# Mutational analysis of a nanobody against a Bacteroidota acylphosphatase

Target acylphosphatase: MLRHYNITVKGRVQGVAFRFNAQAEASKLDLTGYVKNLADGDVYIEAEGDEEKINKFINWCYVGPRLAQVQEVIAEESETKGFQTFELKR

Starting nanobody (VHH): QVQLQESGGGLVQAGGSLRLSCAASGSIDPNMVMGWYRQAPGKQREFVAISFSDLNKTAGSVKGRFTISRDNAKNTVYLQMNSLEPEDTAVYYCNVPYQRRRYWGQGTQVTVSA

In silico complex, binder last:
Amino acid sequence: MLRHYNITVKGRVQGVAFRFNAQAEASKLDLTGYVKNLADGDVYIEAEGDEEKINKFINWCYVGPRLAQVQEVIAEESETKGFQTFELKR
Amino acid sequence: QVQLQESGGGLVQAGGSLRLSCAASGSIDPNMVMGWYRQAPGKQREFVAISFSDLNKTAGSVKGRFTISRDNAKNTVYLQMNSLEPEDTAVYYCNVPYQRRRYWGQGTQVTVSA
């Protein structure tokens, strides 16, 4: 069943290649959506796909790439938007 | 559901060491993320360390003094705390994010006296 989650990642998460690694991880899990940096220092993600694979992706967000130090991950289910790819946004 | 049992806190003099343990039980995955956070009085809970698969990370403020390790056979994560300083005084919480939920232990008090 196709699910959609809005995910906010807080901590030392910008400038550590988070977006590139999130795109790679989401692609491995067959998820669509996007990842972008927010002005407040957070990383924001919308992810769509299979619920089990979204759960694995959210767990990965708590870890992040080698240099990330994740303080918090906030995930909220929302309506599907029908993303076709997983984009890295500026 | 996941249940977490922390141990190893206590009172220690500055420069001393403590080892915290957190054993996970219940509906657990051998590859789940396990970590440590701490909260000092009047401050927000902050990241200390996390272990996932081959990856271990520690916060910059404790780099070189704290080491996270894991015994997968016991589903237990450890925090070795060396060269403790009064600013390390806090309640230390074990944390396991699992299936869109974040499970916390009850916390163990670490107090470092001058």
């Amino acid at each position: 069943m196709l699910r959609h989650y809005n995910i906010t990642v807080k901590g030392r998460v910008q400038g550590v290649a988070f977006r590139f690694n999130a795109q790679a991880e989401a692609s491995k899990l067959d998820l669509t959506g996007y990842v972008k940096n927010l002005a407040d220092g957070d990383v924001y993600i919308e992810a769509e796909g299979d619920e089990e694979k979204i759960n694995k992706f959210i767990n990965w967000c708590y870890v992040g790439p080698r240099l990330a130090q994740v303080q918090e991950v906030i995930a909220e289910e929302s309506e599907t938007k029908g993303f076709q790819t997983f984009e890295l946004k500026r | 559901q996941v249940q977490l049992q922390e141990s190893g806190g206590g009172l220690v003099q500055a420069g001393g060491s403590l080892r915290l343990s957190c054993a996970a039980s219940g509906s657990i995955d051998p590859n789940m993320v396990m970590g440590w956070y701490r909260q000092a009085p009047g401050k927000q809970r902050e990241f200390v360390a996390i272990s996932f698969s081959d990856l271990n990370k520690t916060a910059g403020s404790v780099k070189g003094r704290f080491t996270i390790s894991r015994d997968n056979a016991k589903n237990t994560v450890y925090l070795q705390m060396n060269s403790l300083e009064p600013e390390d005084t806090a309640v230390y919480y074990c944390n396991v994010p699992y299936q869109r939920r974040r499970y916390w232990g009850q916390g163990t008090q670490v107090t470092v006296s001058a």

The target site comprises helical residues between E51 and V63, loop residues G64, P65, R66 and A68, and strand residues Y5, Q69, V70, Q71 and A75. Numbering is sequential along each chain and follows no antibody scheme.

All structures, and all effects of mutation on binding, are computed rather than measured. Each step is compared with the baseline, the best design up to that point. The first baseline is the starting nanobody, which has no reliably predicted pose on the target.

## The CDR loops

Step 1 combines V33Y in CDR1, L55W in CDR2 and R100V in CDR3, and predicted affinity is essentially unchanged. Neither design can be placed with confidence, so there are no contacts to compare. The baseline stays.

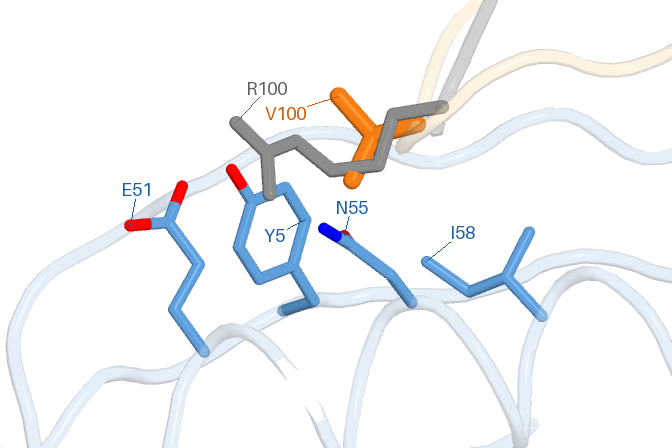
R100V near target Y5, E51, N55 and I58, with the old side chain gray, the new one orange and target residues blue. These views use one predicted model apiece and draw its polar contacts as dashes; the description keeps to bonds found in a majority of the models.

In step 2, V33P and the CDR3 mutation Q99N leave computed binding about level. The pose remains undefined, and the pair is not kept.

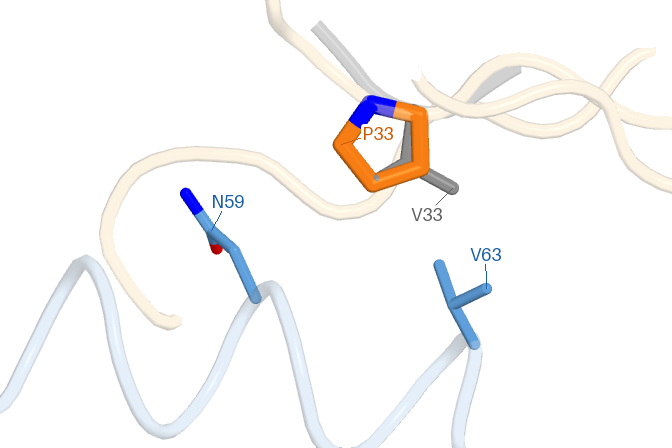
V33P with target N59 and V63.

Step 3 introduces P97S and R102L in CDR3 and is predicted to weaken binding. Without a dependable pose on either side, contacts cannot explain the decline. Both mutations are dropped.

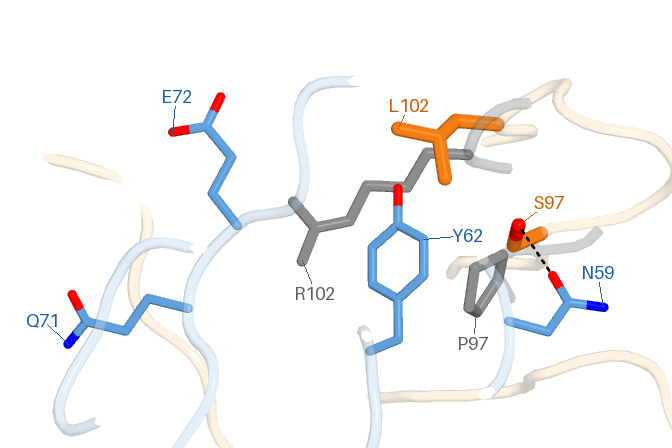
R102L and P97S with target N59, Y62, Q71 and E72.

Step 4 makes V33P, L55V and P97V, and predicted affinity is far higher. A defined pose emerges, with binder P33 resting against target N59 and V63 and binder V97 against target Y62, while binder V55 makes no lasting contact. Compact nonpolar side chains plausibly suit this helix surface. Since V33P did not suffice in step 2, one or both valines probably contribute. All three mutations enter the baseline.

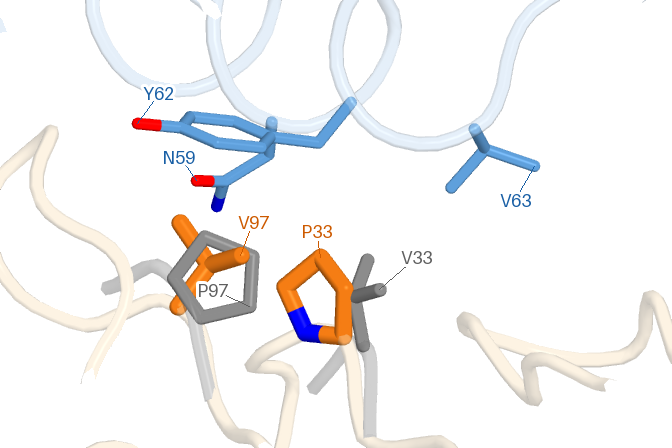
V33P and P97V with target N59, Y62 and V63.

## The target helix and adjoining loop

With P33Y, F52I and K57R in step 5, computed binding falls sharply. The pose is lost, along with the P33 contacts and the packing of binder F52 against target N59, W60 and V63. In the baseline, K57 of CDR2 lies along target R66 and hydrogen-bonds to the backbone of V63, P65 and A68, an arrangement that may fit lysine's compact amine better than a broad guanidinium. No single mutation can be blamed, and none is kept.

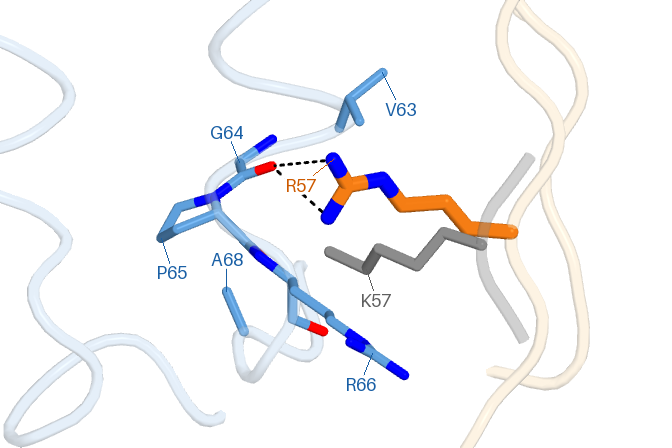
K57R with target V63, G64, P65, R66 and A68.

Step 6, comprising I28V, P33V and R100M, is disfavored by the calculation. Binder position 28 has no stable contact either way, and V33 keeps target N59 but loses V63. Binder M100 preserves packing against target Y5, N55 and I58 and adds I54, but gives up arginine's salt bridge to E51 and hydrogen bonds to N55 and Y62. New contacts from binder I50 and K57 apparently do not compensate, and the baseline stands.

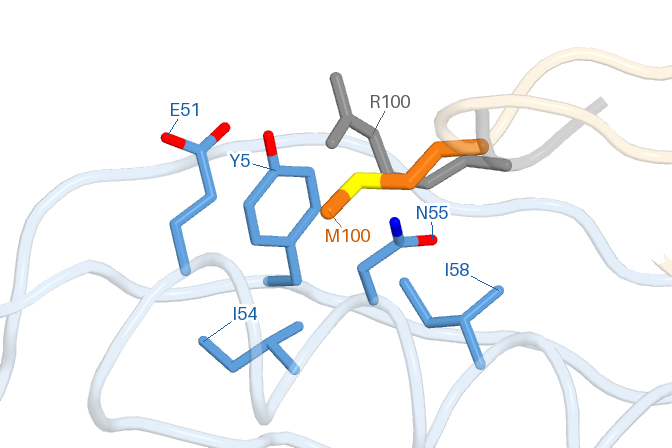
R100M with target Y5, E51, I54, N55 and I58.

Step 7 pairs N31E in CDR1 with Q99N and is predicted to strengthen binding. Binder E31 grazes target K56 and N59, where asparagine had no persistent contact, and position 99 remains unengaged. Attraction between glutamate and lysine may help, though such slight contacts explain little. Both mutations are carried forward.

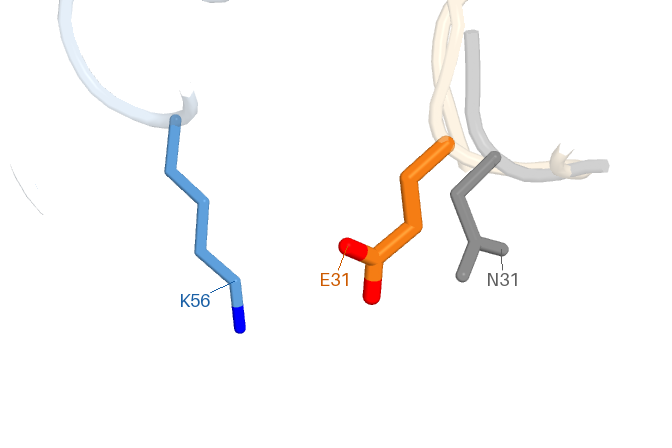
N31E with target K56.

In step 8, I50G and A59E in CDR2 accompany R100H, and predicted affinity is much lower. Glycine removes the side chain that covered target V63, while binder position 59 still only brushes target Q69. Histidine retains much of arginine's packing but loses the salt bridge to target E51 and the hydrogen bond to Y5. The losses at either position 50 or 100 could be responsible, and the set is discarded.

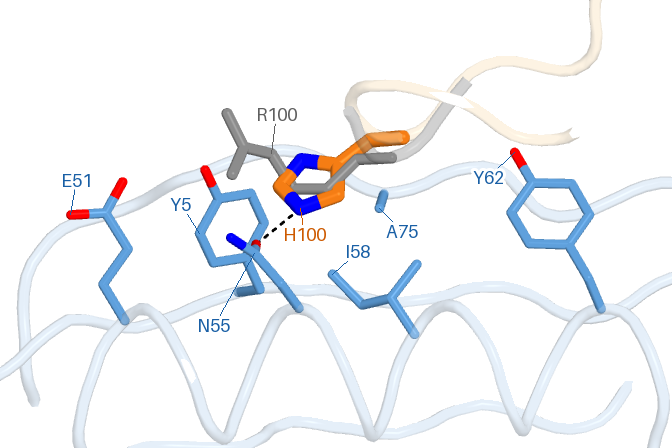
R100H with target Y5, E51, N55, I58, Y62 and A75.

Step 9 places F52W and N56L in CDR2, and computed binding goes up. Binder W52 keeps phenylalanine's contacts with target W60 and V63 but not N59, and binder position 56 has no consistent partner before or after. The larger ring may cover the hydrophobic patch more fully, although its effect is not isolated. The pair joins the baseline.

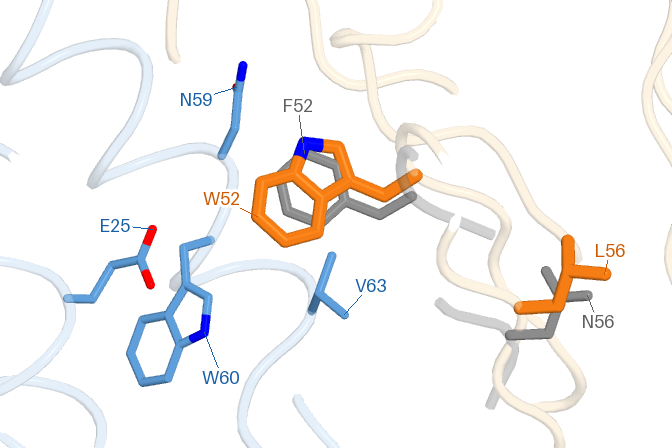
F52W and N56L with target E25, N59, W60 and V63.

## Contacts around target N59, Y62 and Q71

Step 10 applies I50L, V97T and R102P, which the calculation strongly disfavors. The variant has no reliable pose and is set aside. In the baseline, binder I50 meets target V63 and binder V97 meets Y62, while binder R102 lies against Y62 and hydrogen-bonds to it and to the Q71 backbone. Altered branching at 50, a hydroxyl at 97 or proline's missing amide hydrogen could each disturb this arrangement.

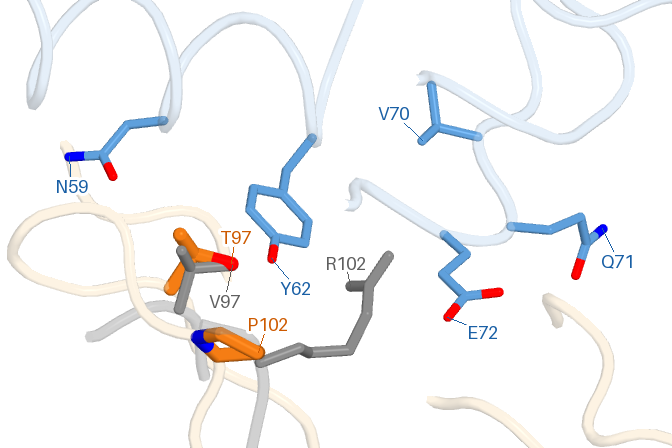
R102P and V97T with target N59, Y62, V70, Q71 and E72.

In step 11, E31N, K57M and R102K are predicted to weaken binding greatly. The pose again becomes uncertain, so neither the backbone hydrogen bond from binder E31 to target N59 nor the contacts of binder position 102 can be traced. Methionine cannot donate lysine's hydrogen bonds to the target backbone, making K57M a plausible but unproven cause. The baseline is retained.

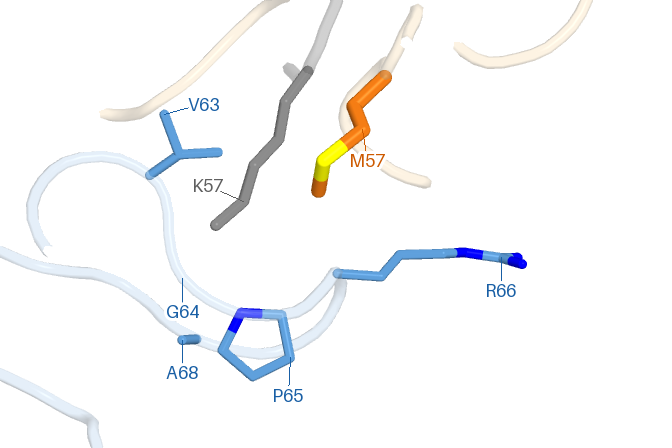
K57M with target V63, G64, P65, R66 and A68.

Step 12 tests E31A and R100K, with no appreciable change in predicted affinity. Binder K100 reproduces arginine's contacts, including the salt bridge to target E51, except for the hydrogen bond to Y5. Binder A31 loses the hydrogen bond to target N59 and only skims it, while binder W52 gains contact there. Both lost bonds appear dispensable here, but the variant is not adopted.

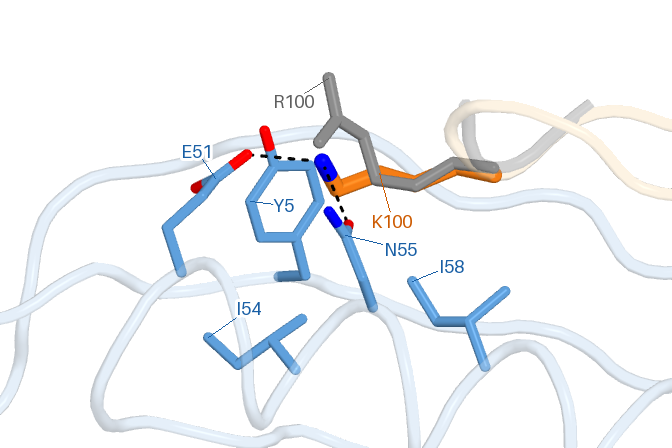
R100K with target Y5, E51, I54, N55 and I58.

With E31D, P33V and W52Y in step 13, computed binding goes down. Binder D31 disengages from target N59, V33 loses target V63, and binder R100 loses its backbone hydrogen bond to target Y62. Binder Y52 keeps tryptophan's partners and adds N59, while binder Y37 and I50 reach target Q71 and Y62, respectively. This second decline involving P33V suggests a preference for proline without isolating it. The baseline is unchanged.

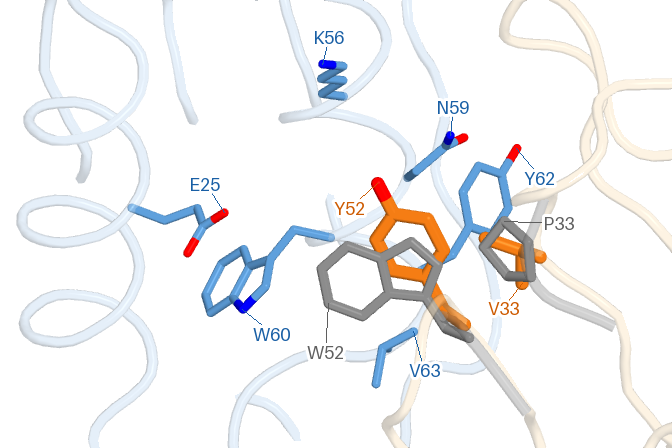
W52Y and P33V with target E25, K56, N59, W60, Y62 and V63.

## CDR3 and the surface around target Y5 and I58

Step 14 combines D29T, R100M and R102P and is favored by the calculation. Binder position 29, in CDR1, makes no sustained contact either way. M100 exchanges arginine's polar interactions for packing against target Y5, E51, I54, N55 and I58, plus a backbone hydrogen bond to N55. P102 gives up the hydrogen bonds of R102 and scarcely reaches target Y62.

Elsewhere, binder framework residue F47 gains target Q69 and Q71, and binder I50 gains Y62, while binder P33 loses V63 and Y37 loses a hydrogen bond to target V70. R100M and R102P each appeared earlier in disfavored sets, so the benefit may depend on this rearrangement or on the accompanying mutations. All three are carried forward.

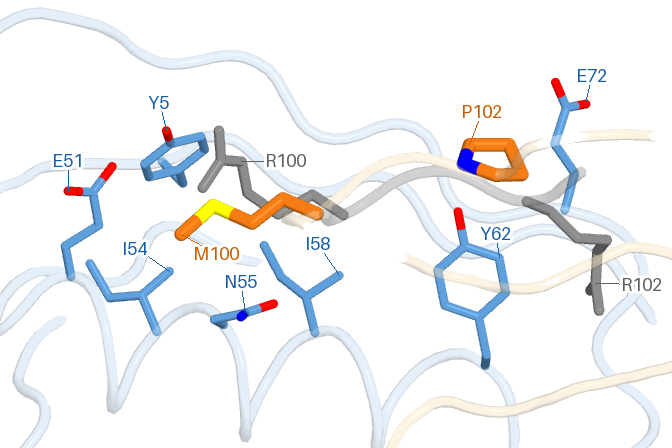
R100M and R102P with target Y5, E51, I54, N55, I58, Y62 and E72.

Step 15 introduces V97L and N99L, and predicted affinity drops steeply. Binder L97 still touches target Y62, but L99 loses asparagine's marginal contact with target N55. Backbone hydrogen bonds from binder G60 to target Q69 and from binder M100 to N55 disappear, although binder P33 regains V63 and binder N95 engages Y62. The leucines may shift the nanobody enough to break those bonds. Neither is kept.

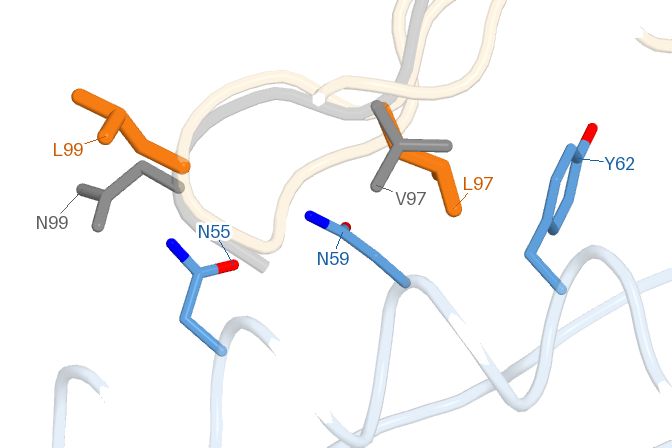
V97L and N99L with target N55, N59 and Y62.

In step 16, P33Q and M100Q are strongly disfavored by the calculation. No trustworthy pose remains to preserve the packing of binder P33 against target N59 and Y62, or of M100 around target Y5 and I58. Glutamine's polar amide probably substitutes poorly at one or both positions, and the pair is rejected.

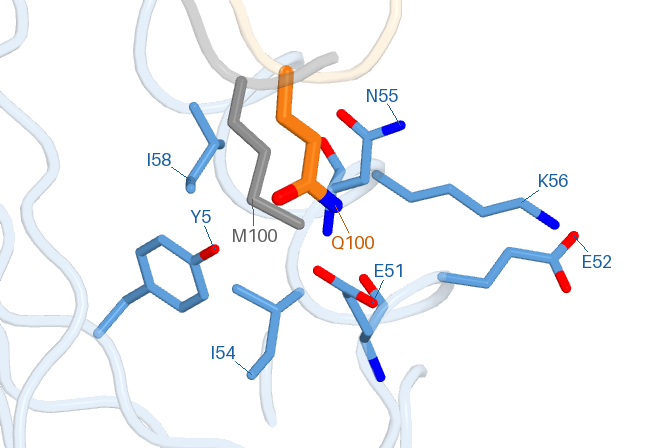
M100Q, laid onto the baseline pose, with target Y5, E51, I54, N55 and I58.

## The complete interface

The best design overall comes from step 14. It carries D29T, N31E, V33P, F52W, L55V, N56L, P97V, Q99N, R100M and R102P, and has a confidently modelled interface and far higher predicted affinity than the start.

Final nanobody: QVQLQESGGGLVQAGGSLRLSCAASGSITPEMPMGWYRQAPGKQREFVAISWSDVLKTAGSVKGRFTISRDNAKNTVYLQMNSLEPEDTAVYYCNVVYNMRPYWGQGTQVTVSA

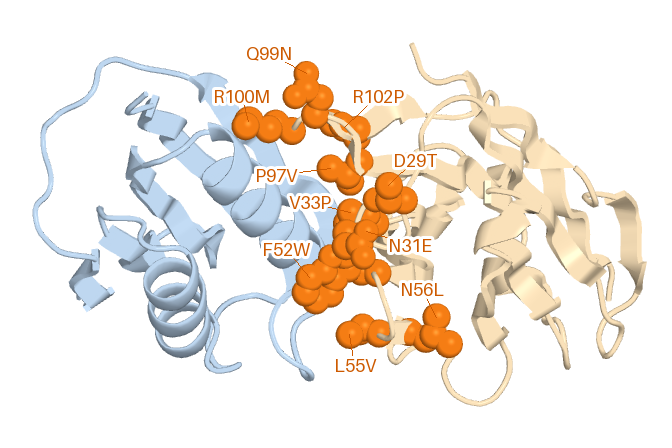
The final complex, with the target pale blue, the binder pale orange and side chains that differ from the start as orange spheres.

The predictions favor nonpolar coverage of target N59, W60, Y62 and V63, supplied by proline at binder position 33, isoleucine at 50, a large aromatic ring at 52 and a compact valine at 97. They also favor keeping lysine at 57 to donate hydrogen bonds to the target backbone around P65. Position 100 appears to need a long side chain over target Y5 and I58, either arginine or lysine paired with E51 or, in the final context, methionine. Backbone hydrogen bonds from binder E31, F47, G60 and M100 complete the interface.

The substitutions to avoid are inferred from combinations only. The calculation disfavors sets that replace binder P33 or K57, remove or reshape the I50 side chain, make V97 larger or polar, or put histidine or glutamine at position 100.